The starting design is a 79-residue minibinder against a DUF3368 domain-containing protein from a Candidatus Woesearchaeota archaeon.

Target: MIVNASPLIIFGKLNRIDILKNLYKKIEITNEVYREVVLKGVEQNLRDALVVKEHIDDKNINIFTLAPKFFDTASRIQLIYNIDIGEAETIALALQLNKKEIIIDEIAAREAAKAFGIKTIGSLRVLLIAYREGLIDKEEINNFINEMENSKYRFSTKVLLEFWDLLGKIKKK

Starting design: MTEEELEEKYEKLIEKQKELQELAKQKAPISYEYYMLMDLRGPNSEDEKKWKKKIQPLTKKNYKVFKKMDKINKLLANN

Predicted starting complex, target first:
């Protein structure tokens, strides 16, 4: 499973990369995501960077460098869809590895991925799946939502109400 | 074709993809909330199926244009 920076950061901040491992077994990231999340985060002394680094050292997260052809692919995606290069490289890696699905939160990047027939999963959807599989409880989900809203995430009332409604309908394993 | 002619053709293909993206937005307008709700409900929702059906011809055209751009880049790299 290819994971973009934002989902990786939030699961790292809460020390729950194990959820991604249990659901998807192997996690793939670009070298750009590694540089942004791990190298830059270690420089800033961030706990999530150390958590992610441990999972890389344990080989739960694999770092991939794009082939030259797919760097060009990423540049074209960035230009056409007006997204950041890290998001464009995540989509290009999905094309390189022939992945049909990625974990990504940014709306413009989801739109770009879908234009190439790549399915997208957001962090909120991952939490619903994790709850169904018995990997997380409602209290910890509330901690995730609070942490996401303390960062870059901005959820509308309608989205959060739908999330809590769907969560309430799930019979936990 | 000259390098300049290939570059000009490439730029026209970029404009074509921008037009296809804008046409998809007009044909099946989607808000932030709609994208988020489709994600939460999963890949088999009726809303996702209906949306895919509306834009599928444009997605196919977009992929063809992207392939043509790949071909032009190959030619530019060999020059």
């Amino acid at each position: 499973m290819i994971v973009n920076a934002s989902p990786l950061i939030i699961f790292g901040k809460l020390n729950r990369i194990d959820i991604l491992k249990n659901l998807y077994k192997k996690i793939e990231i670009t070298n750009e995501v590694y540089r942004e999340v791990v190298l830059k985060g270690v420089e800033q002394n961030l706990r999530d960077a150390l958590v992610v680094k441990e999972h890389i050292d344990d080989k739960n997260i694999n770092i991939f460098t794009l082939a030259p052809k797919f760097f060009d692919t990423a540049s074209r995606i960035q230009l056409i869809y007006n997204i950041d290069i890290g998001e464009a490289e995540t989509i290009a890696l999905a094309l390189q590895l022939n992945k049909k699905e990625i974990i990504i939160d940014e709306i413009a990047a989801r739109e770009a991925a879908k234009a190439f027939g790549i399915k997208t999963i957001g962090s909120l959807r991952v939490l619903l799946i994790a709850y169904r599989e018995g990997l997380i409880d409602k209290e910890e989900i509330n901690n995730f939502i609070n942490e996401m809203e303390n960062s870059k995430y901005r959820f509308s009332t309608k989205v959060l109400l739908e999330f809590w409604d769907l969560l309430g309908k799930i019979k936990k394993k | 074709m000259t390098e300049e002619e290939l570059e000009e053709k490439y730029e026209k293909l970029i404009e074509k993809q921008k037009e296809l993206q804008e046409l998809a937005k007009q044909k099946a307008p989607i808000s932030y909330e709609y994208y988020m709700l489709m994600d939460l409900r999963g890949p088999n929702s009726e809303d996702e199926k209906k949306w895919k059906k509306k834009i599928q011809p444009l997605t196919k055209k977009n992929y063809k244009v992207f392939k043509k751009m790949d071909k032009i880049n190959k030619l530019l790299a060999n020059n």

The binder's first helix lies against target Arg76, Ile80 and Tyr81. Its second sets Met36 and Leu40 among target Leu124, Phe155, Val159 and Phe163, while its third rests Phe66 on target Thr73, Arg76 and Phe116. All structures and binding effects here are computed estimates that experiments would have to confirm.

Each round edits the template, meaning the best binder so far, and is compared with it.

## Round 1: positions 35 and 37

Problem: What does Tyr35Gln/Leu37Ile do in the second helix?

Solution: Predicted binding is improved, and this becomes the template. Gln35 gives up tyrosine's contact with target Lys114 but hydrogen-bonds to Glu111. Branched Ile37 keeps leucine's contacts with target Lys158 and Glu162 and adds hydrophobic Val159. Either edit could be responsible.

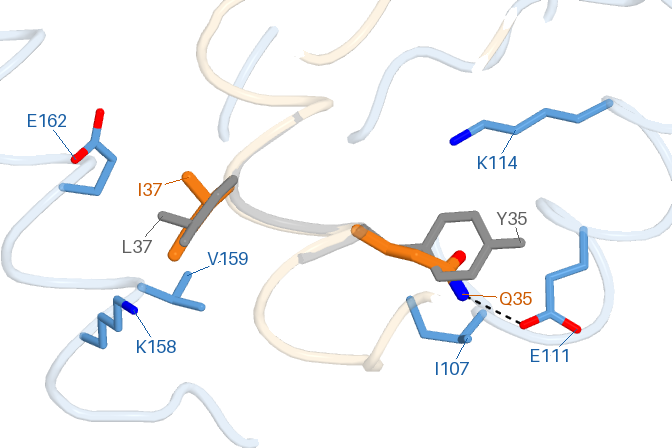
Tyr35Gln/Leu37Ile near target Glu111, Lys114 and Val159, with old side chains gray, new ones orange and target residues blue. These views use one predicted model apiece and draw its polar contacts as dashes; the text follows the consensus of the predictions, so the two can differ.

## Round 2: positions 37 and 59

Problem: How does Ile37Lys/Thr59Ser fare?

Solution: It is predicted to bind worse and cannot be placed reliably. Lysine brings charge where Ile37 meets target Val159, and serine lacks a methyl group that Thr59 offers to target Ala115 and Phe116. Their effects cannot be separated.

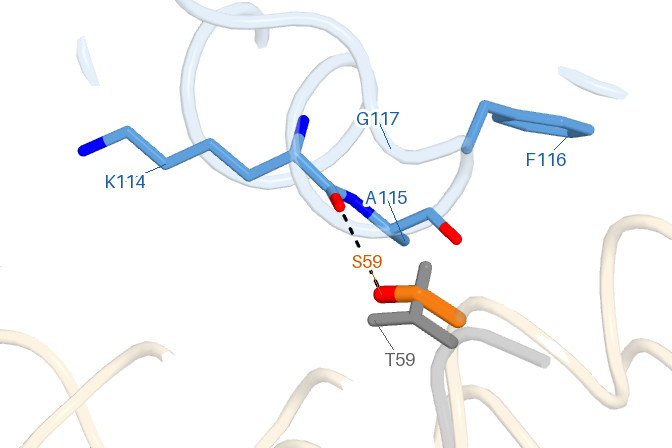
Thr59Ser beside target Ala115 and Phe116.

## Round 3: position 25

Problem: What follows from Lys25Asn in the first helix?

Solution: Predicted affinity decreases, and the binder's position becomes uncertain. Lys25 only grazes target Glu111, so contacts explain little. Lost charge attraction or asparagine's poorer fit to helices may matter.

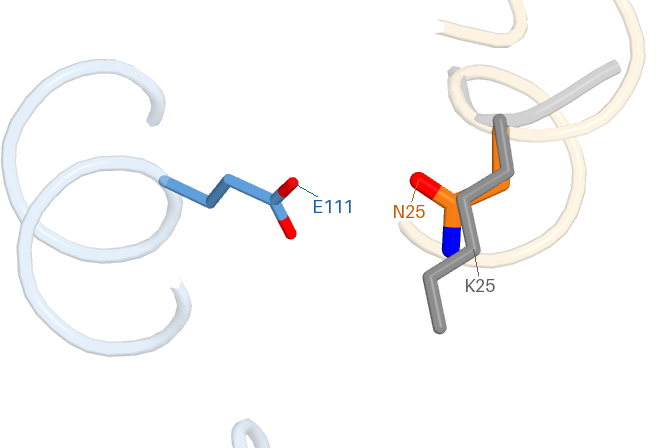
Lys25Asn near target Glu111.

## Round 4: position 17

Problem: What happens with Gln17Ser, also in the first helix?

Solution: Predicted binding is much stronger, and the edit is kept. Both side chains touch target Ile80, but now binder Tyr10 hydrogen-bonds to target Arg76 and binder Ile14 reaches target Leu79. Although a few contacts elsewhere disappear, the smaller serine may let this helix settle more snugly.

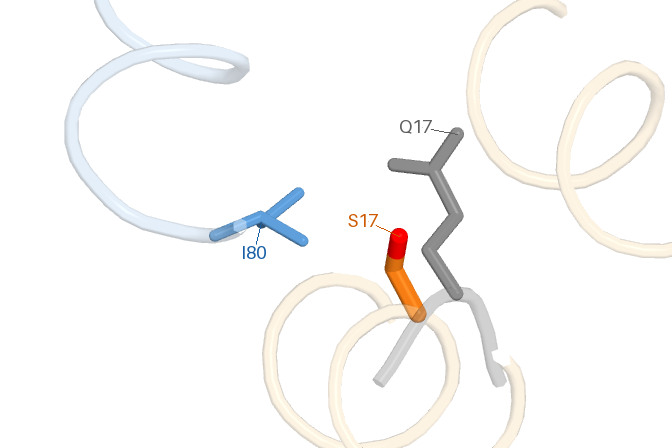
Gln17Ser beside target Ile80.

## Round 5: positions 37 and 40

Problem: How does the second helix respond to Ile37Arg/Leu40Met?

Solution: Predicted binding is essentially unchanged, so the template stays. Arg37 retains target Glu162 but loses Lys158 and Val159. Flexible Met40 keeps leucine's contacts and adds target Leu128. A loss and a gain may be cancelling.

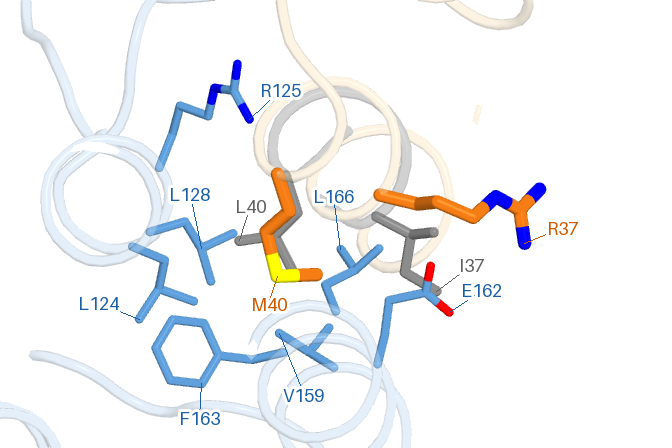
Ile37Arg/Leu40Met near target Leu124, Leu128, Val159 and Glu162.

## Round 6: positions 33 and 41

Problem: What is the effect of Glu33Arg/Arg41Lys?

Solution: The variant is predicted to bind far worse, with no dependable placement. Glu33 hydrogen-bonds to target Ser156 beside Lys158, which could repel an arginine. Lysine may also reproduce Arg41's salt bridge to target Glu162 poorly.

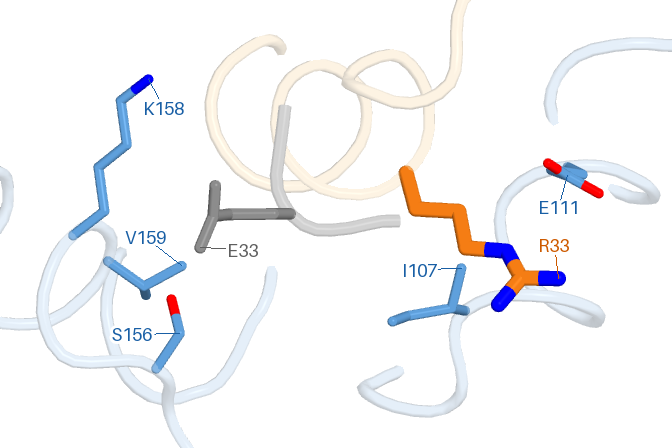
Glu33Arg laid onto the template's pose, near target Ser156 and Lys158.

## Round 7: position 21

Problem: What does Gln21Phe do in the first helix?

Solution: Predicted affinity increases, giving a new template. Glutamine touches target Tyr81, whereas phenylalanine reaches both Tyr81 and Glu111. Its broad ring probably covers this aromatic patch more fully.

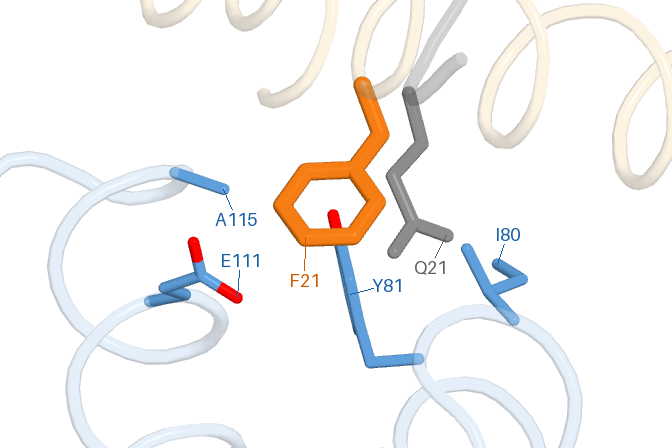
Gln21Phe beside target Tyr81 and Glu111.

## Round 8: position 66

Problem: How does Phe66Asn fare in the third helix?

Solution: Predicted binding is greatly reduced, and no trustworthy pose emerges. Phe66 nestles among target Thr73, Arg76, Ile77, Ile80 and Phe116. Small, polar asparagine presumably cannot fill this largely hydrophobic site.

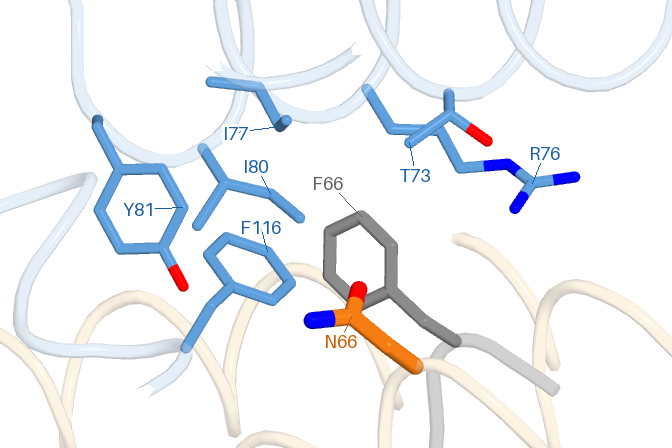
Phe66Asn laid onto the template's pose, among target Ile77, Ile80 and Phe116.

## Round 9: positions 10 and 69

Problem: What comes of Tyr10Trp/Met69Ala, spanning the first and third helices?

Solution: Predicted affinity decreases sharply, leaving the placement unresolved. Both original residues engage target Arg76. Tryptophan lacks tyrosine's hydrogen-bonding hydroxyl, and alanine lacks methionine's reach, so either edit could loosen that hold.

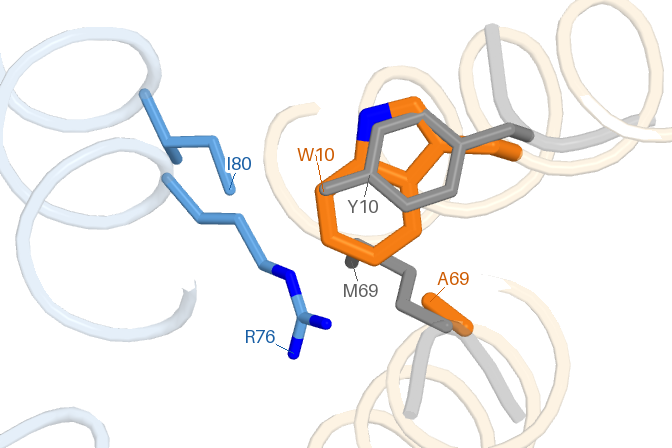
Tyr10Trp/Met69Ala laid onto the template's pose, near target Arg76 and Ile80.

## Round 10: position 33

Problem: What does Glu33Tyr do by itself?

Solution: Predicted binding is weaker. Glutamate hydrogen-bonds to target Ser156 and forms a salt bridge with Lys158, while tyrosine merely brushes Ser156 and Val159. Binder Ile37 loses contacts too. Together with round 6, this suggests the site prefers an acid.

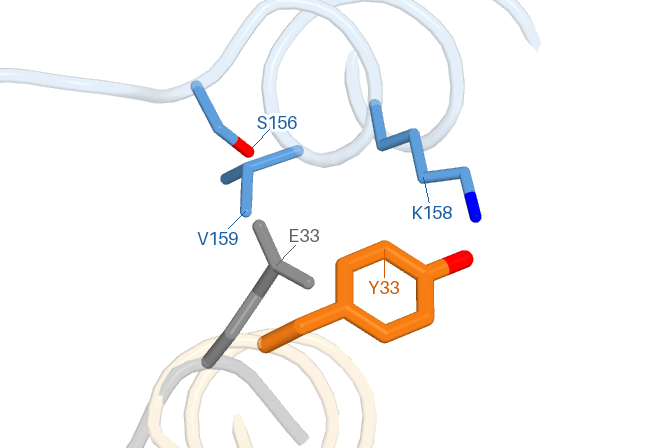
Glu33Tyr near target Ser156, Lys158 and Val159.

## Round 11: positions 41 and 70

Problem: How does Arg41Tyr/Asp70Asn compare?

Solution: It is predicted to bind much worse. Tyr41 hydrogen-bonds to target Glu162 and touches Leu166, but cannot form arginine's salt bridge. Neutral Asn70 forfeits aspartate's bridges to target Lys69 and Arg76. The new contacts apparently cannot make up for the lost charge pairing.

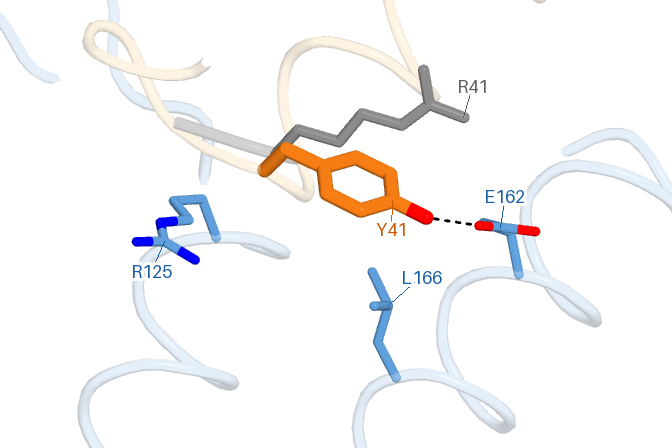
Arg41Tyr near target Arg125, Glu162 and Leu166.

## Round 12: positions 51 and 63

Problem: What does Trp51Tyr/Tyr63Lys do in the third helix?

Solution: This variant is predicted to bind better and becomes the template. Tyr51 preserves tryptophan's contact with target Lys114. Tyr63 has no lasting partner, whereas Lys63 lies against target Phe116 and hydrogen-bonds to its backbone. That bond may help, though neither edit is tested alone.

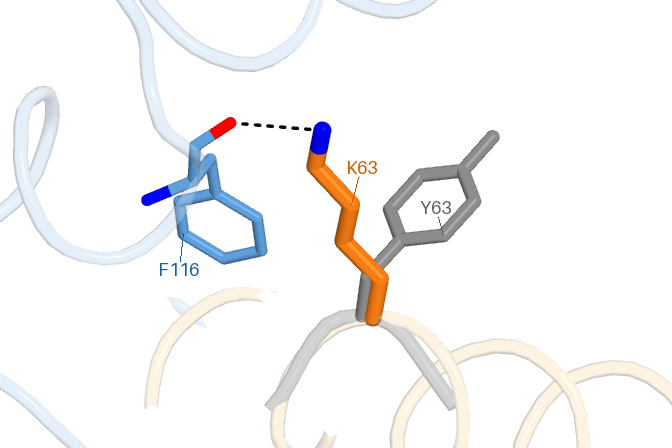
Tyr63Lys beside target Phe116.

## Round 13: position 73

Problem: What follows from Asn73Met, farther along the third helix?

Solution: Predicted binding is far weaker, with no reliable pose. Binder Asn73 only skims target Asp72 and Arg76, which hardly explains the drop. A longer, nonpolar side chain may suit this charged edge poorly.

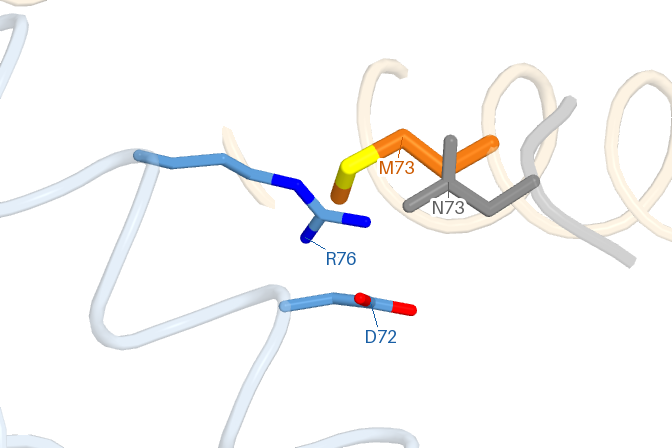
Asn73Met laid onto the template's pose, near target Asp72 and Arg76.

## Round 14: positions 59 and 73

Problem: What happens with the combination Thr59Gln/Asn73Met?

Solution: Predicted affinity decreases steeply, and the placement is again uncertain. Glutamine might crowd target Ala115, where Thr59 rests. However, Asn73Met causes a large drop alone, so this says little about position 59.

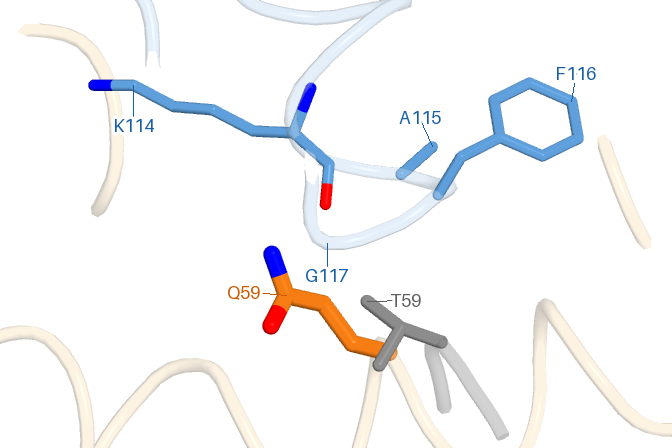
Thr59Gln laid onto the template's pose, near target Ala115 and Phe116.

## Round 15: positions 18 and 41

Problem: How does Lys18Arg/Arg41Gln fare?

Solution: Predicted binding is strongly reduced. Arg18 keeps lysine's contact with target Ile80 and adds a hydrogen bond to Leu79's backbone. Gln41 loses the salt bridge to target Glu162 and scarcely reaches it. That loss is the likelier cause, although Arg41 is never replaced alone.

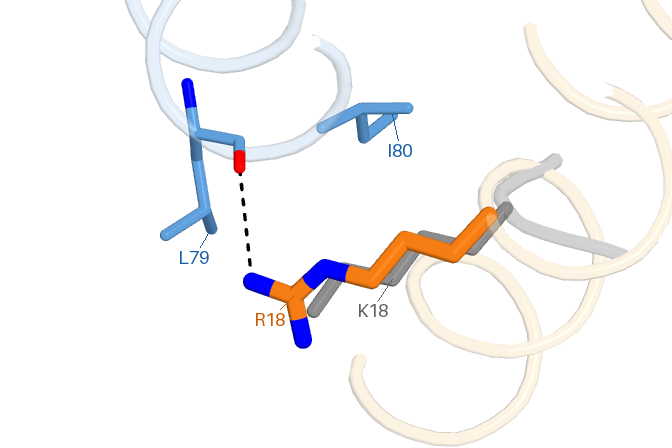
Lys18Arg beside target Leu79 and Ile80.

## Round 16: positions 21 and 42

Problem: What is the effect of Phe21Leu/Gly42Leu?

Solution: Predicted binding is weaker. Leu21 keeps target Tyr81 but loses the ring's contact with Glu111. In the loop, Leu42 touches target Arg125 as lightly as glycine does and may restrict the turn. Either could contribute.

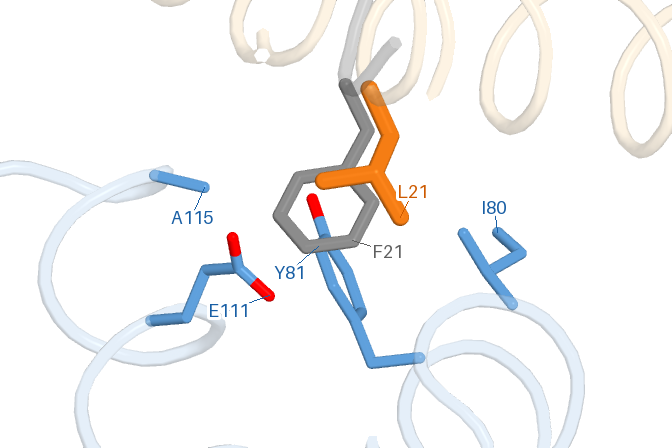
Phe21Leu near target Tyr81 and Glu111.

## What the target wants

The best design comes from round 12 and carries Gln17Ser/Gln21Phe/Tyr35Gln/Leu37Ile/Trp51Tyr/Tyr63Lys. It is predicted to bind far better than the start, with a confidently modelled interface.

Final design: MTEEELEEKYEKLIEKSKELFELAKQKAPISYEYQMIMDLRGPNSEDEKKYKKKIQPLTKKNKKVFKKMDKINKLLANN

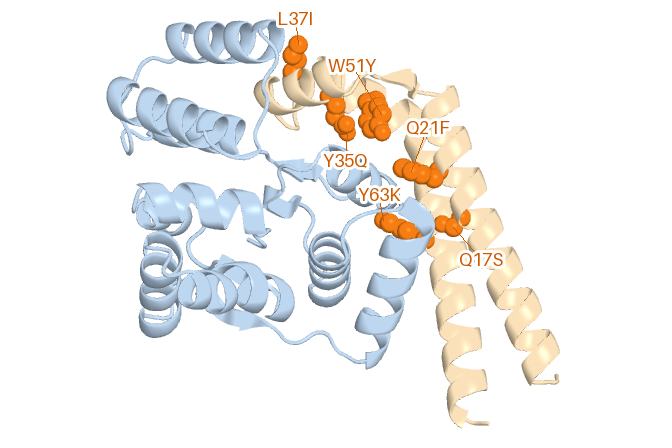
The final complex, with the target pale blue, the binder pale orange and side chains that differ from the start as orange spheres.

The predictions favor aromatic rings at binder position 66, against target Ile77, Ile80 and Phe116, and at 21, against target Tyr81, with a small residue at 17. Hydrophobic Met36, Ile37 and Leu40 on the binder cover the target's patch around Leu124, Val159 and Phe163. Binder Gln35, Tyr51 and Lys63 are favored only as parts of paired edits.

Around these, the models favor complementary polar groups: binder Glu33 by target Ser156 and Lys158, binder Asp39 by target Arg110, binder Arg41 by target Glu162, and binder Tyr10, Met69 and Asp70 surrounding target Arg76, though several are never tested alone.

The predictions argue against a small polar residue at 66, giving up those charge pairs, and assuming that light contact makes a position free to change, since Lys25Asn and Asn73Met each reduce predicted binding.